# Reshaping a minibinder against lectoxin-Phi1

A tryptophan sits in a loop of our target, its broad ring close to a pair of isoleucines. Another tryptophan and several charged side chains fill out the site. The target is lectoxin-Phi1, a C-type lectin from the snake Philodryas olfersii, and our binder has 72 residues.

Here is the target: DQHCPSGWFSHNVSCYKLINDWKTWDEAQRFCMDEQENGQLASINDVGESVKLSDEISKTWSIIDVWIGLRLSKRKSIWEWIDGSNVTQTRWEEGEPNNFLKKEFCVVLTSRSRYLKWNDKDCNRRHRFLCKF

And here is the starting binder: SEKLKKARELFEKDPEAAYEFVKSQFPVFTDQELIELFEEVVDNVEKYGNPNITEDDLEFLKKFVEFLEKNQ

Co-folded model of the target and the binder:
């Protein structure tokens, strides 16, 4: 695993930090970009990464959902990771994404799934968030 | 979580002590942001359930939100 800055944990070549702050998706993305060079809201590209994140987030207040870097591209009408990586596997909660009012364009890891599954949310809602570089 | 359980146990004895503990865990949050955070948790649990949150925890969270609202 990569050696990460103090307060960040590693998985393979990436470093991650759960930010215990209360921000909209856009504010959270800006924070991640400002916090570290090449920082972004986290993508999740394989099951090992998913399990690692689940375990690490669960060590904190594990009742609170967490923003990740997945959002709906209005122009392409597809879900995209903000860091540019391909969405190859999805981990939606049952019945999701529903985008019920066409206002849920951003994605959280849900506490109820122990952060293993995704739910779409209004990007203007505030949540804790996960940074990755 | 151990921290949620600690907050609940403190609240049963001394709500101000629970408040101070929670504030220490979320130092950048205002009281209004804590209200929003815990209301979101309660709403999610009531709507979807959460195997990690007991009924005692849920009752605590509701009472803690009320406590925060009265201190505004």
């Amino acid at each position: 695993d990569q050696h990460c800055p103090s307060g960040w944990f590693s998985h393979n070549v990436s470093c991650y930090k759960l930010i215990n702050d209360w921000k909209t998706w856009d504010e959270a993305q800006r924070f991640c970009m400002d916090e570290q060079e090449n920082g972004q809201l986290a993508s999740i590209n394989d099951v090992g990464e998913s399990v690692k994140l689940s375990d690490e987030i669960s060590k904190t207040w594990s009742i609170i959902d967490v923003w990740i870097g997945l959002r709906l591209s209005k122009r392409k009408s597809i879900w995209e990771w903000i860091d540019g990586s391909n969405v190859t596997q999805t981990r939606w909660e049952e019945g999701e994404p529903n985008n019920f009012l066409k206002k849920e364009f951003c994605v959280v890891l849900t506490s109820r799934s122990r952060y293993l599954k995704w739910n779409d949310k209004d990007c203007n809602r505030r949540h804790r968030f996960l940074c990755k570089f | 979580s151990e921290k949620l359980k600690k907050a609940r146990e403190l609240f049963e004895k001394d709500p101000e002590a629970a408040y101070e503990f929670v504030k220490s865990q979320f130092p950048v949050f205002t009281d209004q942001e804590l209200i929003e955070l815990f209301e979101e948790v309660v709403d999610n649990v009531e709507k979807y359930g959460n195997p990690n949150i007991t009924e005692d925890d849920l009752e605590f969270l509701k009472k803690f939100v009320e406590f925060l609202e009265k201190n505004q």

Every structure and every effect on binding we discuss comes from computation, and none from experiment.

That first tryptophan is the target's Trp61, its neighbours are Ile63 and Ile64, and the other is Trp22. Each replacement is made in the binder, starting from the best design so far, which we call the incumbent.

## Ile53 to Val

Applied to the starting design, Ile53 to Val is predicted to favor binding. This loop residue rests against the target's Ile63 both before and after losing a carbon, so the contacts do not explain the gain. We carry Val53 forward.

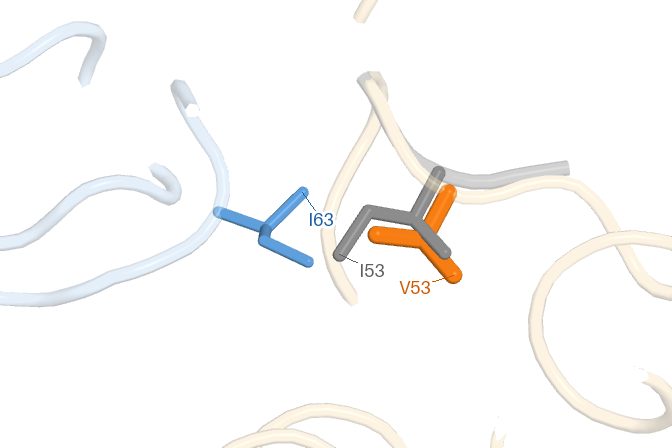
Ile53 to Val beside the target's Ile63, with the old side chain gray, the new one orange and target residues blue. Each close-up shows one of several predicted models, with close polar atoms joined by dashes; only those that persist from model to model count as bonds in the text.

## Glu36 to Gln, Leu37 to Ala and Pro51 to Ile

After Glu36 to Gln, Leu37 to Ala and Pro51 to Ile, the binder is expected to bind far more loosely. In helix 3, Gln36 still grazes the target's Trp22, while Ala37 keeps Trp22 but loses Ile64. Loop position 51 lets go of the target's Arg112. We cannot divide the blame among the three.

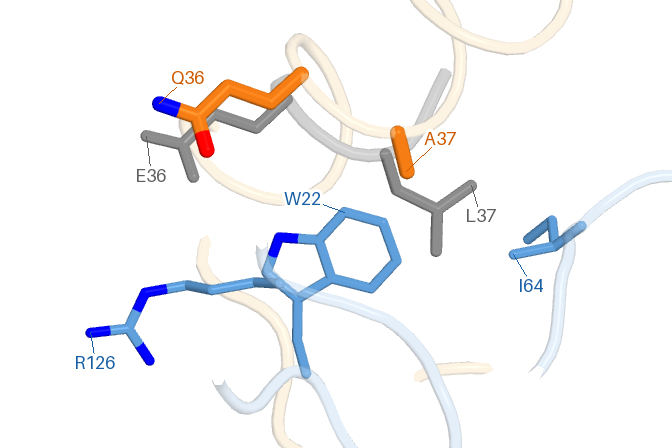
Leu37 to Ala and Glu36 to Gln, with the target's Trp22, Ile64 and Arg126.

## Lys3 to Phe

Set against the incumbent, the Lys3 to Phe variant shows far inferior predicted binding. Lys3, in helix 1, lies against the target's Trp61. An aromatic ring can be a good partner for tryptophan, but this variant has no reliable bound structure, so the cause stays open.

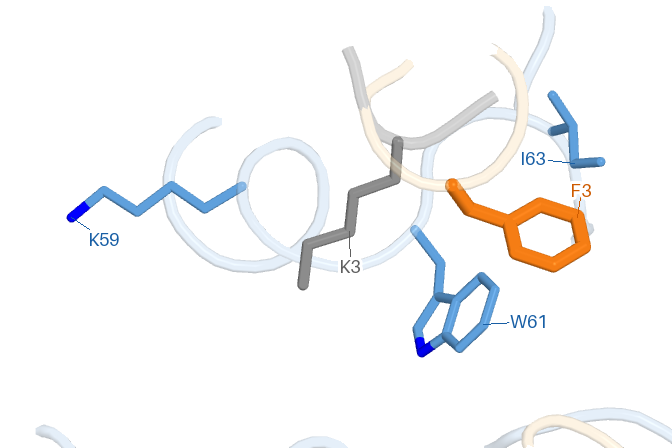
Lys3 to Phe, with the target's Lys59, Trp61 and Ile63.

## Glu36 to Val

Applied to the incumbent, Glu36 to Val strongly disfavors modelled binding. The glutamate only brushes the target's Trp22 and Arg126, whereas valine settles against Trp22. Elsewhere, the binder's Gln25 loses its hydrogen bond to the target's Trp61, so the added packing may come at the price of a shifted interface.

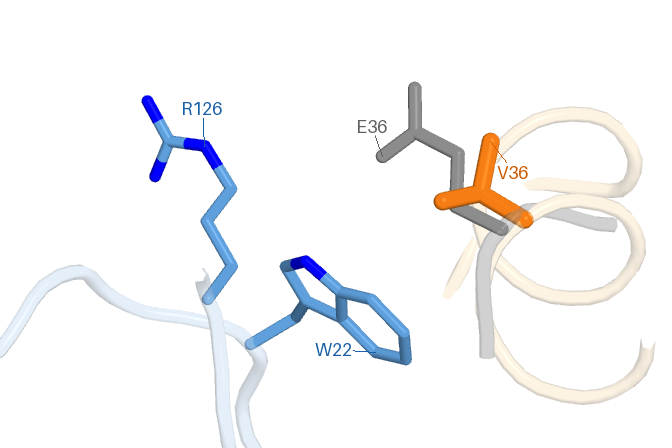
Glu36 to Val, with the target's Trp22 and Arg126.

## Gly49 to Glu

After Gly49 to Glu, we expect much looser binding. Either residue makes only glancing contact with the target's Arg112, which explains little. Glycine allows backbone angles that strain other residues, and this binder loop may need them.

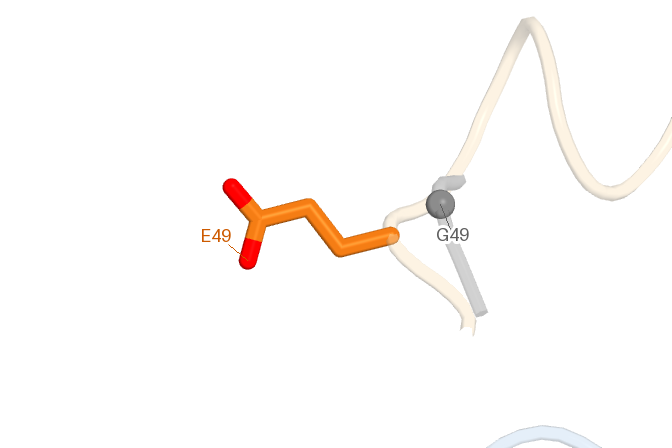
Gly49 to Glu, with no target residue near enough to draw.

## Val28 to Ala, Leu37 to Lys and Tyr48 to Phe

We compare the variant bearing Val28 to Ala, Leu37 to Lys and Tyr48 to Phe with the incumbent, and its computed binding is far inferior. Positions 28 and 48 now merely skim their target partners, Asp21 and Arg112. Lys37 stays on the target's Trp22 but trades Ile64 for a hydrogen bond to the backbone of Arg126. Any of these changes could contribute.

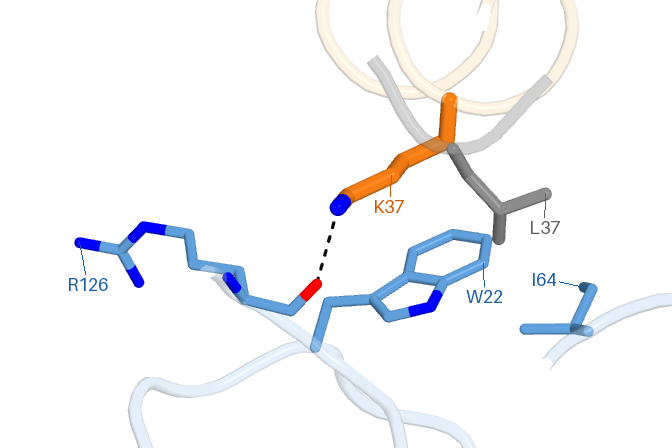
Leu37 to Lys, with the target's Trp22, Ile64 and Arg126.

## Glu40 to Phe

Glu40 to Phe is predicted to disfavor binding heavily. From helix 3, Glu40 forms a salt bridge with the target's Arg125 and leans on His127, though it also lies near the like-charged Asp65. The variant cannot be placed on the target with confidence. Plausibly, the salt bridge is worth more than relief from that repulsion, or the ring is too bulky.

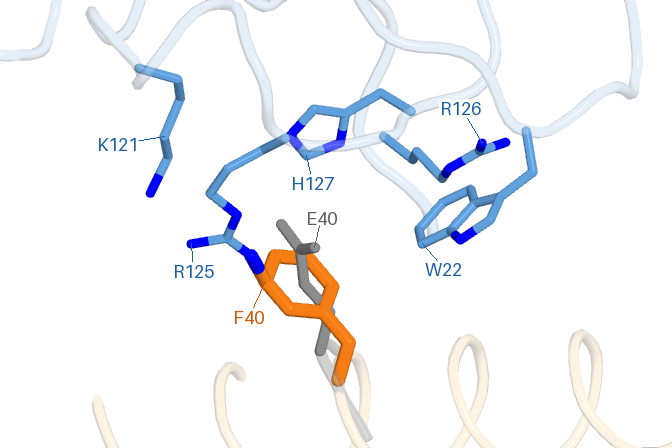
Glu40 to Phe, with the target's Trp22, Lys121, Arg125, Arg126 and His127.

## Leu37 to Lys

After Leu37 to Lys alone, the modelled binder holds on far more loosely. Again lysine leaves the target's Ile64 and bonds to the Arg126 backbone, and the binder's Phe29, Glu33 and Phe38 lose packing contacts. So this replacement is damaging by itself, probably because a hydrogen bond cannot repay the cost of putting a charge in a hydrophobic patch.

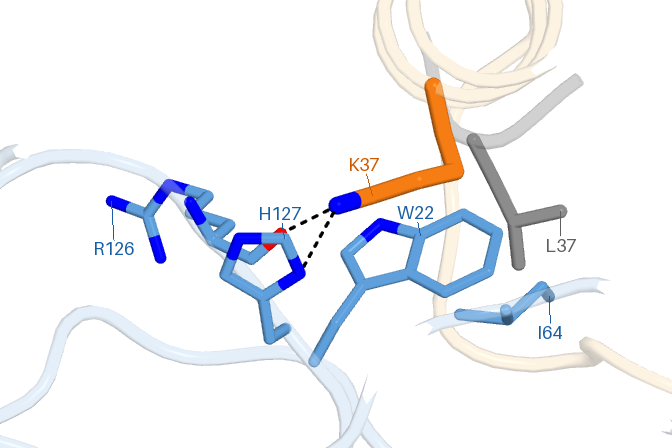
Leu37 to Lys, with the target's Trp22, Ile64, Arg126 and His127.

## Val28 to Gly, Glu36 to Asp and Leu37 to Arg

Against the incumbent, the variant with Val28 to Gly, Glu36 to Asp and Leu37 to Arg is far inferior in predicted binding. Gly28 and Asp36 make no lasting target contact. Arg37 hydrogen-bonds to the target's His127 and Arg126 backbone, but abandons Ile64 and brings its charge near Arg125. That echoes lysine, although arginine's effect is not isolated here.

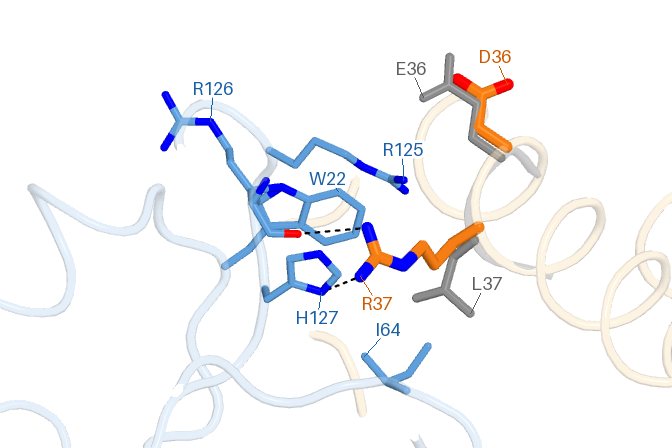
Leu37 to Arg and Glu36 to Asp, with the old binder laid onto the new pose beside the target's Trp22, Ile64, Arg125, Arg126 and His127.

## Phe26 to Leu

Applied to the incumbent, Phe26 to Leu disfavors computed binding. From its loop, phenylalanine spans the target's Asn20, Trp61 and Ile64, while leucine reaches only Trp61. Being hydrophobic is apparently not enough, and the ring's reach seems to matter.

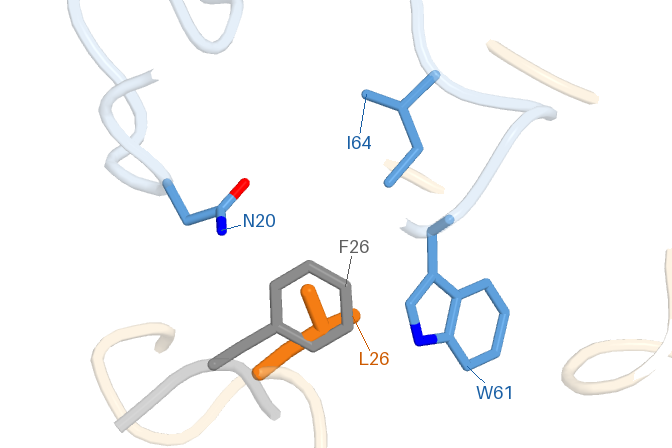
Phe26 to Leu, with the target's Asn20, Trp61 and Ile64.

## Asn50 to His

After Asn50 to His, the binder is expected to bind tighter. This loop asparagine hydrogen-bonds to the target's Ser111 and rests on Arg112. Histidine keeps both interactions, adds a hydrogen bond to the Ser62 backbone, and nestles against Ile63 and Ser111. A polar ring seems well suited to this border between polar and greasy surface. His50 joins Val53 in the incumbent.

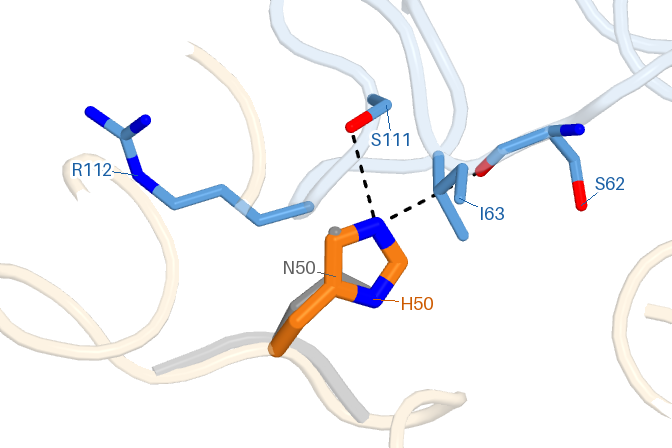
Asn50 to His, with the target's Ser62, Ile63, Ser111 and Arg112.

## Asn44 to His

Set against the new incumbent, the Asn44 to His variant has far inferior modelled binding. Asn44, in helix 3, hydrogen-bonds to the target's Asp65. Histidine may be too large to preserve that geometry, but we have no trustworthy structure in which to check.

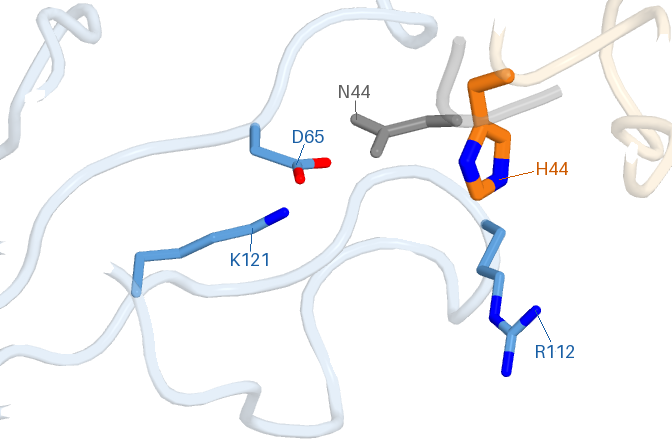
Asn44 to His, with the target's Asp65, Arg112 and Lys121.

## Phe29 to Glu

Phe29 to Glu is computed to work strongly against binding. The loop phenylalanine covers the target's Asn20, Asp21 and Trp22, while glutamate finds no stable partner, and neighbouring binder residues slip off Asn20 and Asp21. Lost hydrophobic packing and repulsion from Asp21 are both plausible causes.

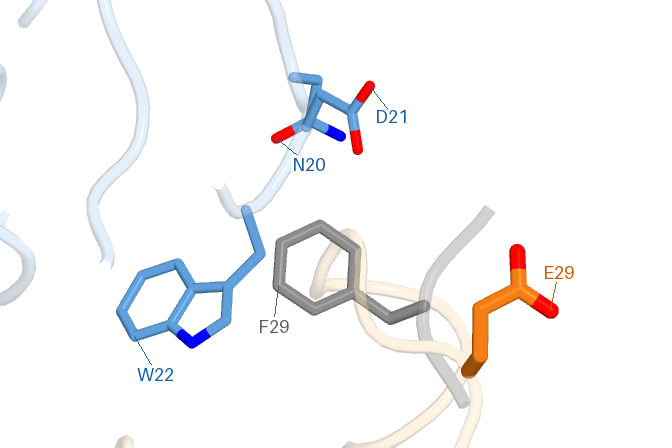
Phe29 to Glu, with the target's Asn20, Asp21 and Trp22.

## Phe29 to Leu, Asp31 to Ile and Leu37 to Met

After Phe29 to Leu, Asp31 to Ile and Leu37 to Met, the prediction is tighter binding. Leu29 keeps the target's Asp21 and Trp22 but releases Asn20. Position 31, in helix 3, has no consistent target contact either way. Met37 bridges the target's Trp22 and Ile64, as leucine does. Elsewhere, the binder's Val22 and Val41 pick up the target's Trp61 and Ile64, respectively. The hydrophobic face may be seating better, but no single replacement can take the credit. All three enter the incumbent.

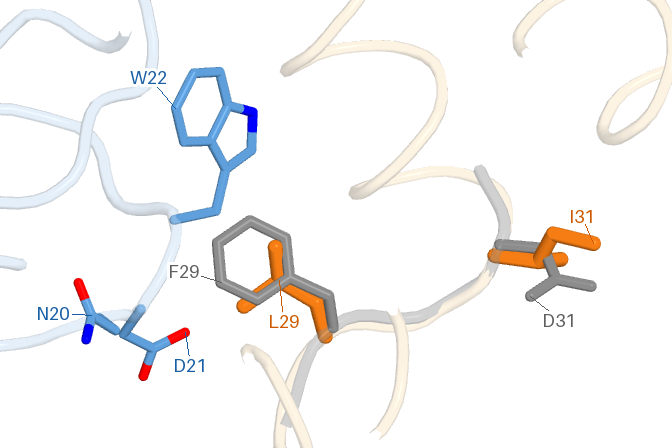
Phe29 to Leu and Asp31 to Ile, with the target's Asn20, Asp21 and Trp22.

## Ala7 to Val

We set the Ala7 to Val variant against the incumbent and find their predicted binding nearly indistinguishable. In helix 1, valine turns a light touch on the target's Trp61 into full packing, but the binder's Val22 loses that same ring. The changes may cancel, and we keep Ala7.

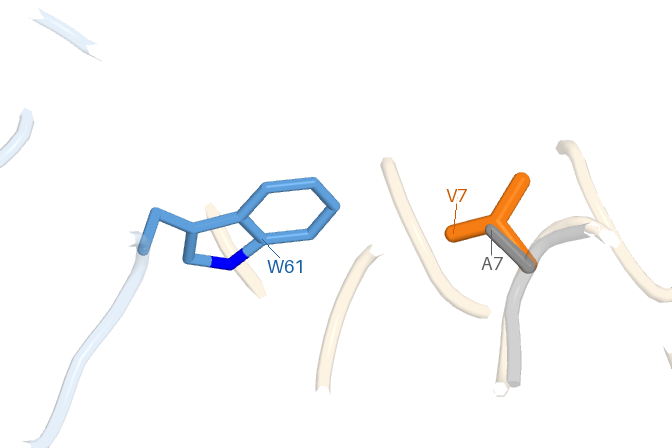
Ala7 to Val, with the target's Trp61.

## Phe21 to Ala, Phe26 to Tyr and Pro51 to Asp

Applied together, Phe21 to Ala, Phe26 to Tyr and Pro51 to Asp sharply disfavor predicted binding. In the incumbent, Phe21 in helix 2 grazes the target's Trp61, Phe26 lies across Asn20, Trp61 and Ile64, and Pro51 meets Arg112. No dependable complex emerges for the variant, so we cannot say which replacement does the harm.

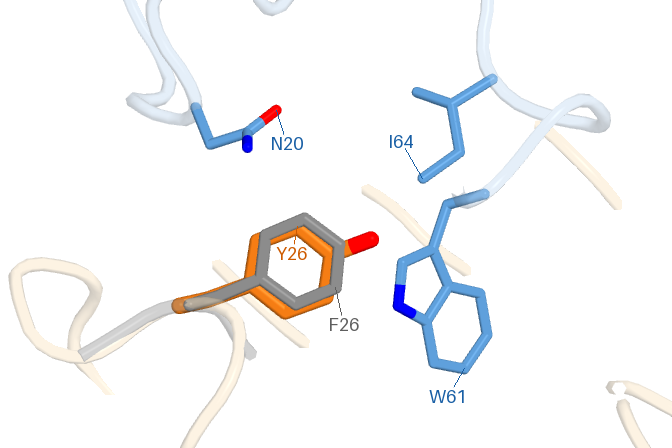
Phe26 to Tyr, with the variant laid onto the earlier design's pose beside the target's Asn20, Trp61 and Ile64.

## Val41 to Leu

After Val41 to Leu, the binder is expected to bind more loosely. From helix 3, valine touches the target's Ile63 and Ile64, but leucine keeps only Ile63. The binder's Glu36 and His50 also lose hydrogen bonds to the target's Trp22 and Ser62 backbone, respectively. The longer side chain may nudge the helix out of place, and Val41 stays.

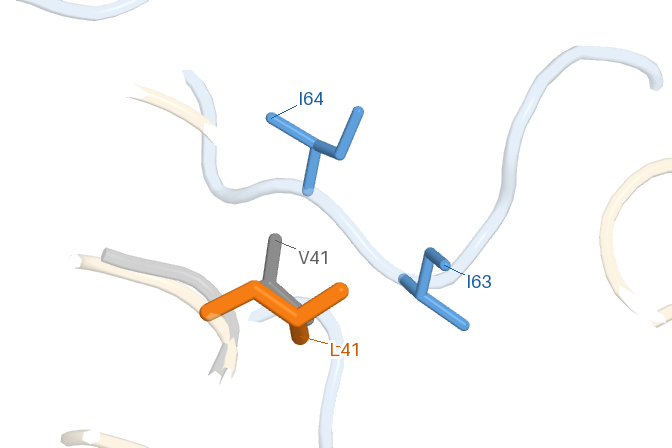
Val41 to Leu, with the target's Ile63 and Ile64.

## What this target wants from a binder

The best design overall carries Phe29 to Leu, Asp31 to Ile, Leu37 to Met, Asn50 to His and Ile53 to Val. Its predicted binding is far better than the starting design's, and its interface is modelled with confidence.

Here is its sequence: SEKLKKARELFEKDPEAAYEFVKSQFPVLTIQELIEMFEEVVDNVEKYGHPNVTEDDLEFLKKFVEFLEKNQ

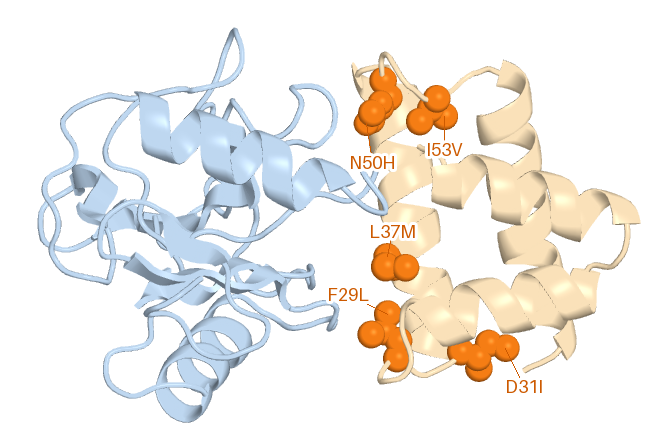
The whole final complex, with the target pale blue, the binder pale orange and side chains that differ from the start as orange spheres.

The predictions favor a closely fitted hydrophobic face over the target's Trp22, Trp61, Ile63 and Ile64. On the binder, that means phenylalanine at 26, a nonpolar residue such as leucine or phenylalanine at 29, methionine or leucine at 37 to reach both Trp22 and Ile64, and compact valines at 41 and 53.

Around that face, they favor specific polar partners. The binder's Glu40 pairs with the target's Lys121 and Arg125, its Asn44 hydrogen-bonds to the target's Asp65 and Lys121, and its His50 bonds to the target's Ser111 and Ser62 backbone. Lys3, Glu36 and Gly49 also look worth keeping, although each is tested alone against just one alternative.

They argue against lysine at 37, glutamate at 29, leucine at 26, and the bulkier residues tried at 40, 41 and 44. A new contact is no guarantee of better computed binding, so always ask what the rest of the interface gives up to make it.